Researcher: The target is an AB hydrolase-1 domain-containing protein from Desulfosarcina.

Target sequence: MQNEGSVRDLKMIYILPGMGANANMYSGPWREITDAKFIDWPKYNGERTISEVAESVIRHYAIMRSDSVAGSSLGGIVSLDIADKLGIRNVYLFGSAVSKSEINPLLRLLSPLSEITPIKFLQAIAGKFENEILTMFSSTETEFIRTMCHALSNWQGYEGDQSIIKRIHGEKDKILSFFGVCKKIKNGGHLIGMTHAIDCIEIISQYSPITI

Starting minibinder: GRRRRALIRLLRRLLARLRRAIARLRDYQRRARRGETDDEQERNDLLDDVYTTMFFYLVVAAAISGADQ

Co-folded model of the target and the binder:
């Protein structure tokens, strides 16, 4: 094994959630994978940039160079930053972005600063419904959501080795439209990790063995 | 100002759409619990509509907060 400095001898795939979500967005078939770890965002502690969140995640979960990382949406963007910091060579993106230009159409709508109140209002509405994704959104730290919206406006994109990136993207994703070369999920929206888990897992298995 | 008012009108439209999307999802969930449907594509479309509308609501809310400078 190549992982010399840890009690872990096995390489892990750390899979990050989206903004407003947690590890529970990855359910069902995902949980059959024994070398995957689905993470929660660490408790918000004032992080203001993608880089600072990446550092927090690395420290909290002791992610190592020998591991792989993956993520949905914000989690994919943070995964790219983690990979750049640690020299990780295998990254999976689910409905996410690599470059600033991929999110530019949305940046015209973003102000440089956001306030808490509208987010809390939407979380309160979402919290009145019995639905897993809405419950996750309503229970996500409000300040984390606000700050990450600002961090994305200042994100410079990933400029490292493009060959480490395996992109999986919903054909009908209206939040992050991407028409370049990737593995497309037919009829998939933005939340393909939740709605098309089997398809995502099948694609991942084509790039590396996974243990079921 | 005029920009802020336009954004507030957009936010109100997004909220109304979000409420309708959530209602449709709840209706699907009720029908699914009663065994009346198991349409995976309908479930995926309803969930995507809720999430997408919620995301754009947050984006517009952030823009209003900045425009209020």
């Amino acid at each position: 094994m190549q992982n010399e400095g840890s009690v872990r001898d096995l390489k892990m795939i750390y899979i990050l959630p989206g903004m407003g979500a947690n590890a529970n967005m990855y359910s069902g078939p995902w949980r059959e994978i024994t070398d995957a770890k689905f993470i929660d965002w660490p408790k918000y502690n004032g992080e203001r940039t993608i880089s600072e969140v990446a550092e927090s995640v690395i420290r909290h979960y002791a992610i190592m160079r020998s591991d792989s990382v993956a993520g949905s949406s914000l989690g994919g963007i943070v995964s790219l930053d983690i990979a750049d910091k640690l020299g990780i060579r295998n990254v999976y993106l689910f409905g996410s972005a690599v470059s600033k230009s991929e999110i530019n159409p949305l940046l015209r709508l973003l102000s440089p600063l956001s306030e808490i109140t509208p987010i809390k209002f939407l979380q309160a509405i979402a919290g009145k419904f019995e639905n897993e994704i809405l419950t996750m959104f309503s229970s996500t730290e409000t300040e984390f959501i606000r700050t990450m919206c600002h961090a994305l406006s200042n994100w410079q994109g990933y400029e490292g080795d493009q060959s480490i990136i395996k992109r999986i993207h919903g054909e009908k994703d209206k939040i992050l439209s991407f028409f370049g070369v990737c593995k497309k999920i037919k009829n998939g929206g933005h939340l393909i990790g939740m709605t098309h888990a089997i398809d995502c897992i099948e694609i991942i298995s084509q790039y590396s063995p996974i243990t079921i | 100002g005029r920009r802020r008012r336009a954004l507030i009108r957009l936010l109100r439209r997004l909220l109304a759409r979000l409420r309708r999307a959530i209602a449709r999802l709840r209706d699907y969930q009720r029908r699914a619990r009663r065994g009346e449907t198991d349409d995976e594509q309908e479930r995926n479309d309803l969930l995507d509509d809720v999430y997408t509308t919620m995301f754009f609501y947050l984006v517009v809310a952030a823009a209003i907060s900045g425009a209020d400078q």

All structures and binding effects here are computed, not measured in a laboratory.

In the binder, Leu18 grazes target Leu122, and Phe55 rests on target Leu106 and Ile175. Does Leu18Met + Phe55Tyr bind more tightly than the starting baseline?

Modeller: No, predicted binding is weaker, and the variant cannot be placed reliably. A hydroxyl may be unwelcome among those hydrophobic residues, but either mutation could be responsible.

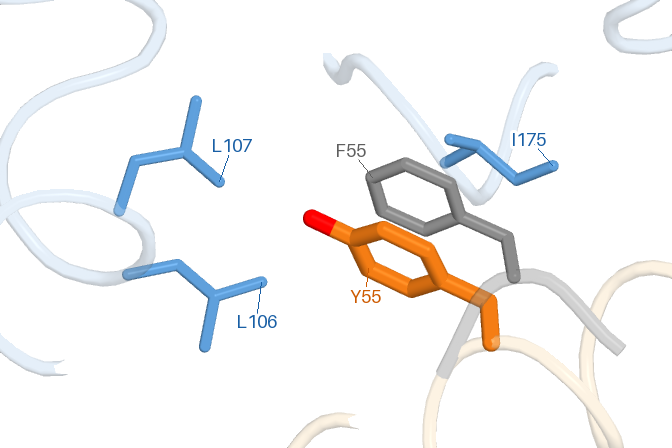
Phe55Tyr beside target Leu106, Leu107 and Ile175, with the old side chain gray, the new orange and the target's residues blue. Only one of the repeated predictions is pictured each time, with dashes for its possible hydrogen bonds; the text follows the consensus of the predictions, so the two can differ.

Researcher: Binder Ile22 touches target Phe129, and Leu47 touches target Ile133. What does Ile22Leu + Leu47Arg do to affinity?

Modeller: Predicted affinity holds steady. Leu22 keeps its partner, while Arg47 forms a salt bridge with target Glu132 and a hydrogen bond to the Met194 backbone, perhaps just replacing the lost packing.

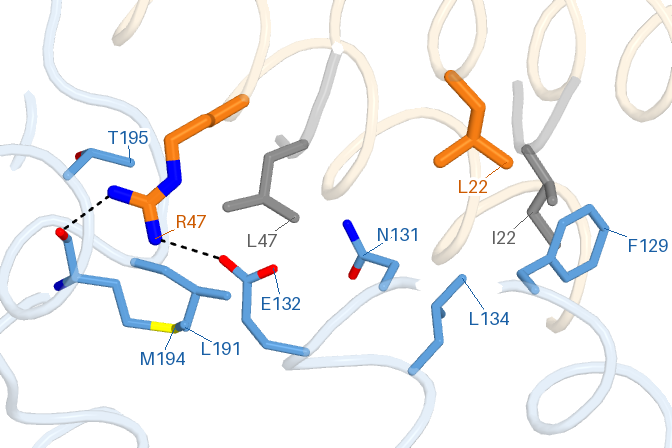
Ile22Leu + Leu47Arg with target Phe129, Glu132 and Met194.

Researcher: Binder Tyr57 lies against target Leu122, which Leu18 grazes. Does Leu18Phe + Tyr57Trp weaken or strengthen the grip?

Modeller: Neither, as modelled. Phe18 reaches target Phe129 and Leu134, and Trp57 moves to Ile125. The larger rings seem to exchange one hydrophobic contact for another.

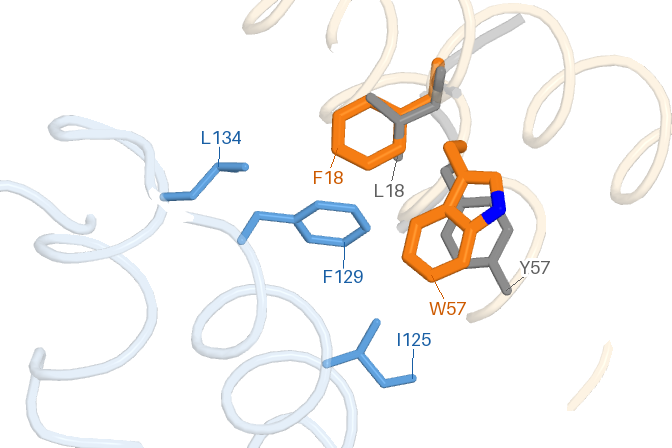
Leu18Phe + Tyr57Trp with target Ile125, Phe129 and Leu134, the old binder laid onto the new pose.

Researcher: Binder Glu40 has no lasting contact, while Leu47 meets target Ile133. Is Glu40Met + Leu47Ala deleterious?

Modeller: No, it is predicted to be neutral. Met40 stays unengaged, Ala47 only brushes Ile133, and binder Ala62 picks up target Leu113. Bulk at 47 looks dispensable.

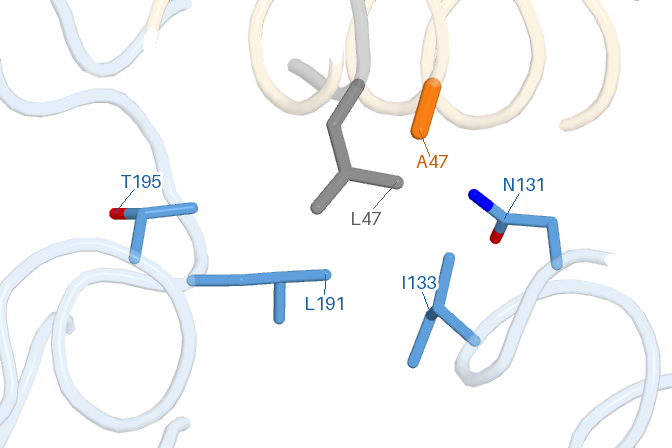
Leu47Ala near target Ile133, Leu191 and Thr195.

Researcher: Binder Gln29 skims target Glu130 and Asn131, and Tyr51 nestles among target Ile133, Ile175, His190 and Leu191. Where does Gln29Arg + Tyr51Thr stand?

Modeller: Level with the baseline in the predictions. Thr51 retains only Leu191, but the binder shifts, and its Arg29 and Arg26 form salt bridges with target Glu132 and Glu130, respectively. These may offset the missing ring.

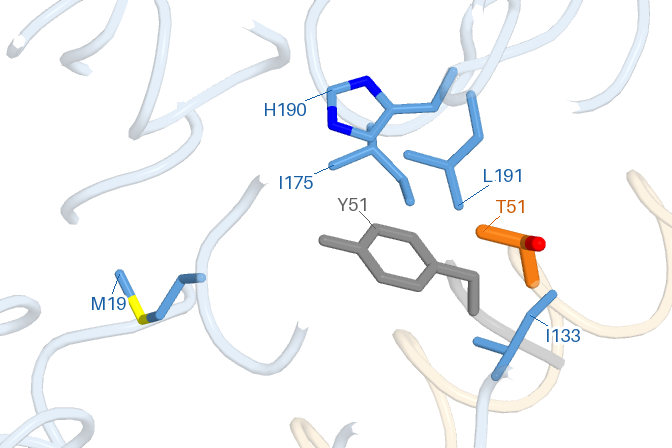
Tyr51Thr with target Ile133, Ile175, His190 and Leu191.

Researcher: Binder Asp48 hydrogen-bonds to the backbone of target His190. Is Asp48Met affinity-enhancing, affinity-reducing or neutral?

Modeller: Affinity-reducing, by prediction, with no dependable binding arrangement. Methionine lacks the carboxylate that probably anchors the binder's second helix to this target loop.

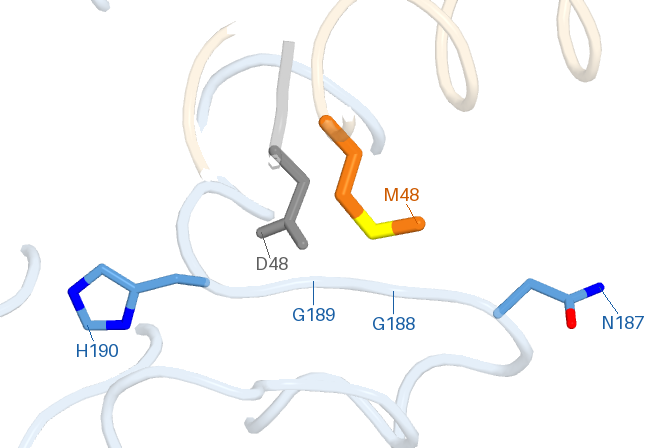
Asp48Met beside target Gly189 and His190.

Researcher: Binder Asn44 sits against target Thr195, and Gln29 skims target Glu130 and Asn131. Does Gln29Arg + Asn44Leu bind more tightly?

Modeller: No, computed binding is essentially unchanged. Leu44 keeps the Thr195 contact, and Arg29 only grazes target Glu132, so its earlier salt bridge may depend on the shifted pose.

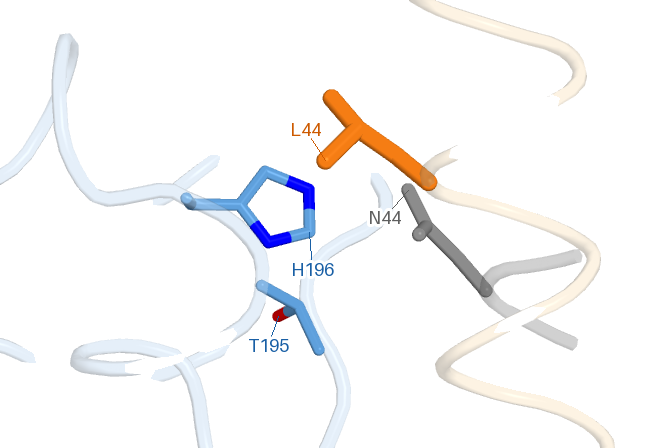
Asn44Leu with target Thr195 and His196.

Researcher: Binder Gln41 brushes target Asn187, and Phe56 leans on target Ile175. How does Gln41Arg + Phe56Ile affect affinity?

Modeller: It lowers predicted affinity and leaves the binder's placement uncertain. Losing the ring could matter, but so could the added charge.

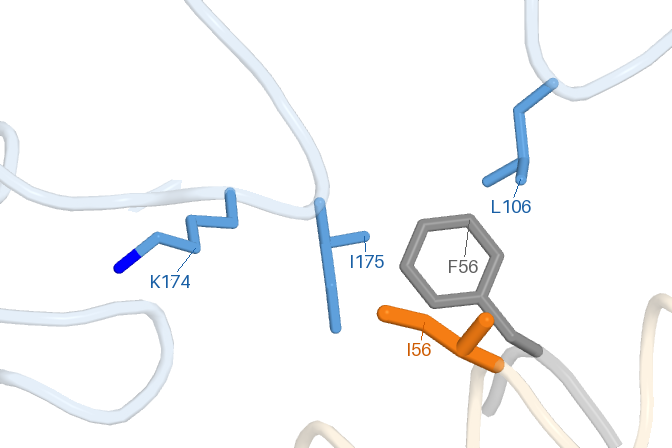
Phe56Ile near target Leu106, Lys174 and Ile175.

Researcher: Binder Leu15 lightly contacts target Ile125, while Phe56 meets target Ile175. Does Leu15Gln + Phe56Tyr loosen or tighten the grip?

Modeller: The modelled grip is about the same. Gln15 disengages and Tyr56 just reaches target Lys174. The binder repositions, possibly compensating through contacts such as its Arg26 pairing with target Glu130.

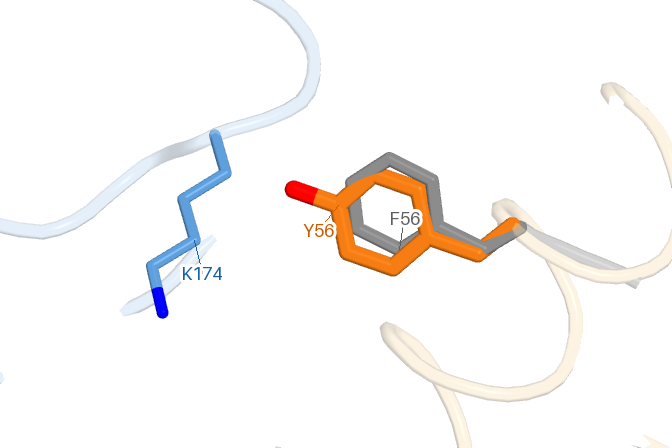
Phe56Tyr near target Lys174, the old binder laid onto the new pose.

Researcher: Binder Arg26 touches target Phe129, and Met54 lies among target Leu122, Leu134 and Phe137. Does Arg26Trp + Met54Gln harm binding?

Modeller: No, it is predicted to help greatly, and it becomes the baseline. Trp26 covers target Phe129 and Glu130, while Gln54 keeps only Phe137. Binder Gln29 gains hydrogen bonds to target Asn131 and the Glu130 backbone, and Tyr51 to the Met19 backbone, though Phe55 leaves target Leu106. Better seating against the loop around Glu130 is a plausible cause, but neither mutation can be credited alone.

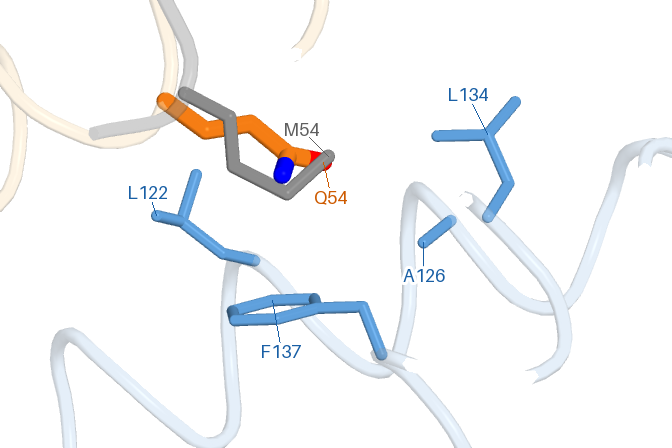
Met54Gln with target Leu122, Leu134 and Phe137.

Researcher: Binder Leu25 contacts target Asn131, and Arg43 has no regular partner. Where does Leu25Phe + Arg43Pro stand?

Modeller: Far behind the baseline in predicted binding. Neither new residue engages the target, the pose moves, and binder Gln29 loses its hydrogen bonds. Proline probably disturbs the second helix, although the bulkier Phe25 may contribute.

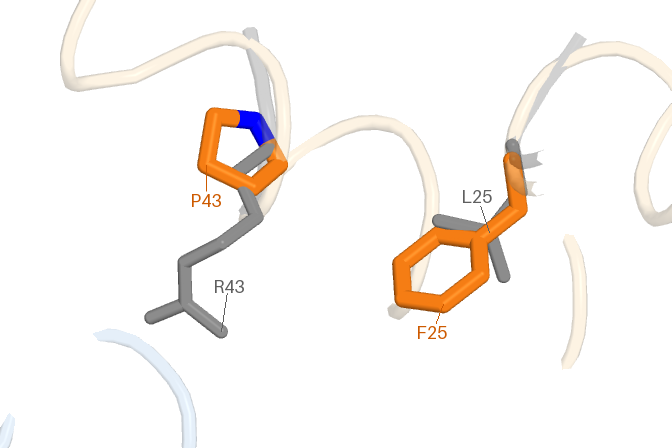
Leu25Phe + Arg43Pro, the old binder laid onto the new pose, with no target residue close enough to draw.

Researcher: Binder Asp48 touches target Gly189 and bonds to the His190 backbone. How would you classify Asp48Glu?

Modeller: As neutral in the predictions. Glu48 keeps both and adds packing and a backbone hydrogen bond with target Leu191, while binder Tyr51 loses its bond to target Met19. Together with the methionine result, this suggests the carboxylate matters more than its reach.

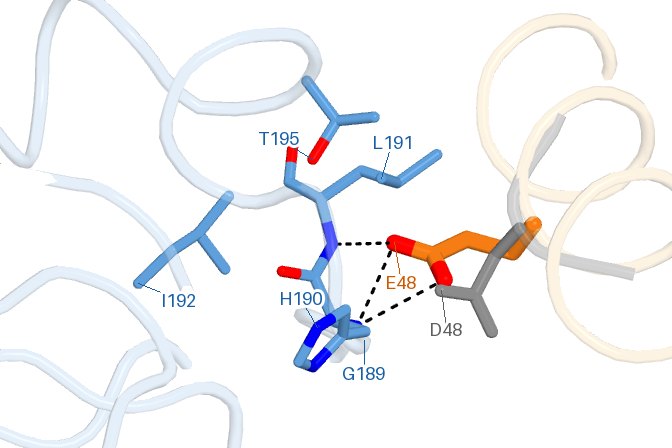
Asp48Glu with target Gly189, His190 and Leu191.

Researcher: Binder Asp45 grazes target Asn187, and Phe55 rests on target Ile175. Does Asp45Glu + Phe55Ile bind more tightly?

Modeller: No, predicted binding is much weaker. Glu45 skims target Lys172, Ile55 still meets Ile175, and binder Ala61 leaves target Pro118. The contacts hardly explain so large a drop, though both variants replacing Phe55 fall behind, hinting that its plain ring matters.

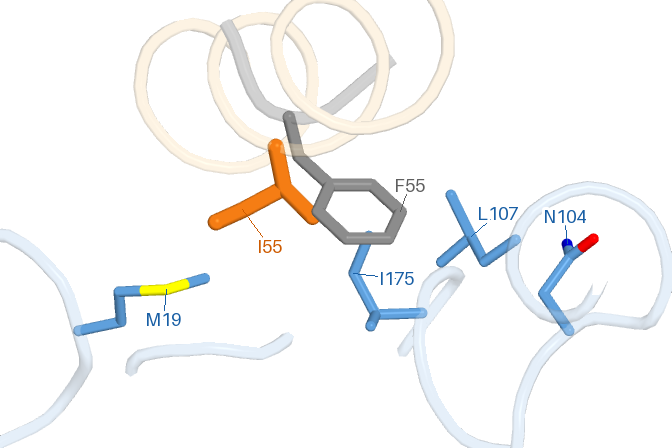
Phe55Ile with target Asn104, Leu107 and Ile175.

Researcher: Binder Ile22 touches target Phe129 and Leu134, and Ala62 touches target Leu110 and Leu113. What does Ile22Val + Ala62Met do to affinity?

Modeller: It raises predicted affinity, so both mutations join the baseline. Met62 keeps alanine's partners and extends to target Ser111, Ser114 and Thr117, while Val22 meets Phe129 and Asn131. The pose shifts, bringing binder Leu18 and Arg19 onto target Phe129 in place of Trp26. Methionine may fill space that alanine leaves empty, though its effect is not isolated.

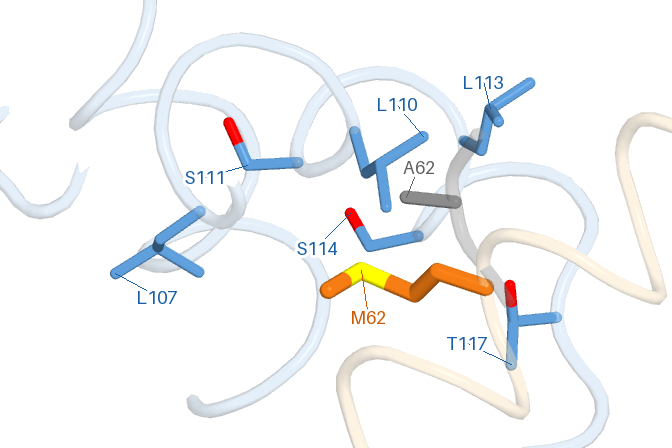
Ala62Met with target Leu110, Ser111, Leu113, Ser114 and Thr117.

Researcher: Binder Val50 lies on target Ile133 and Leu134. Ser65 touches target Ile116 and hydrogen-bonds to Thr117. Does Val50Gln + Ser65Trp weaken or strengthen the grip?

Modeller: It sharply weakens the computed grip. Gln50 trades its hydrophobic contacts for a hydrogen bond to target Asn131. Trp65 gives up Thr117, touching Ile116 and Pro118 and bonding to the Ile116 backbone. Binder Leu18 and Gln54 also lose packing. Polarity at 50, bulk at 65, or both may unseat the helices.

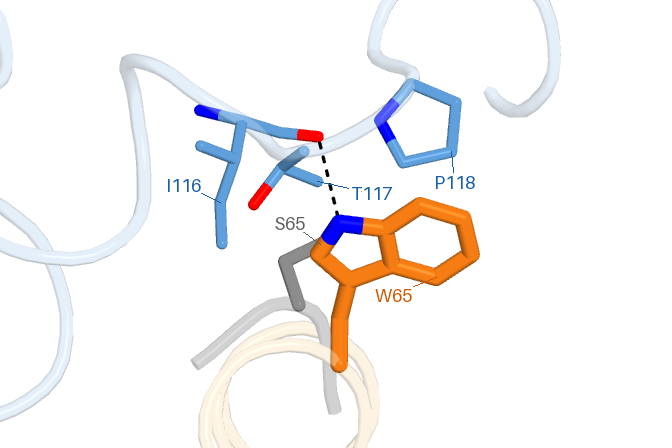
Ser65Trp with target Ile116, Thr117 and Pro118.

Researcher: Binder Tyr51 sits among target Ile133, Ile175, His190 and Leu191, and Ala63 touches target Leu110. Is Tyr51Lys + Ala63Ile deleterious?

Modeller: Yes, severely so by prediction, and no trustworthy pose emerges. Threonine is tolerated at 51 in the earlier pairing, so burying a charge is a likelier problem than simply losing the ring. Ile63 could also crowd the interface.

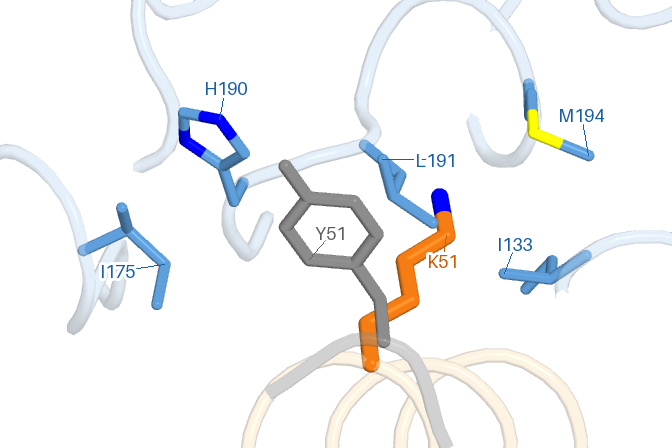
Tyr51Lys with target Ile133, Ile175, His190 and Leu191, the variant laid onto the earlier design's pose.

Researcher: Binder Val50 contacts target Ile133 and Leu134. Where does Val50Ile stand?

Modeller: Ahead of the baseline in predicted binding, and it is kept. Ile50 holds both partners and adds target Asn131, while binder Leu47 regains Ile133. The extra carbon probably fills this hydrophobic patch more snugly.

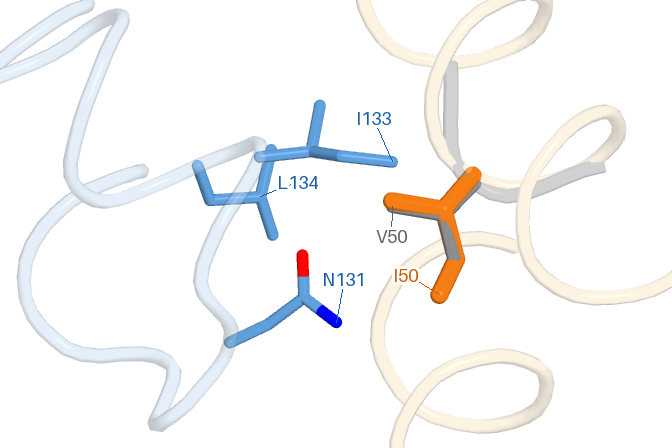
Val50Ile with target Asn131, Ile133 and Leu134.

Researcher: Which design is best overall?

Modeller: The one carrying Ile22Val + Arg26Trp + Val50Ile + Met54Gln + Ala62Met. It is predicted to bind far better than the start, with a confidently modelled interface.

Final sequence: GRRRRALIRLLRRLLARLRRAVARLWDYQRRARRGETDDEQERNDLLDDIYTTQFFYLVVAMAISGADQ

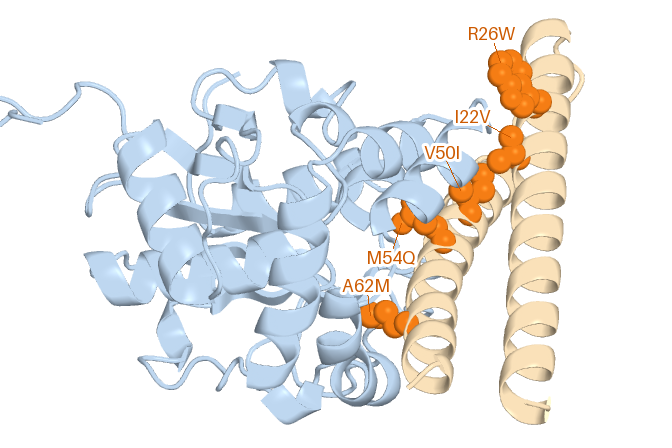
The final complex, with the target pale blue, the binder pale orange and side chains differing from the start as orange spheres.

Researcher: What does this target want from a binder?

Modeller: The predictions favor a largely hydrophobic second helix with a polar anchor. The clearest evidence is for a carboxylate at binder position 48, against the target's His190 backbone, and isoleucine at 50, against target Ile133 and Leu134. Paired mutations also support keeping Tyr51 and Phe55 by target Ile175, Gln54 by Phe137, and Met62 along the stretch from Leu110 to Thr117. On the first helix, Leu18, Val22 and Trp26 cover the target loop from Phe129 to Asn131.

Methionine at 48 is disfavored. Less certainly, so are proline within the helix, lysine at 51, glutamine at 50, replacements for Phe55, and added bulk at 63 or 65. New salt bridges to target Glu130 or Glu132 bring no net predicted gain in these variants.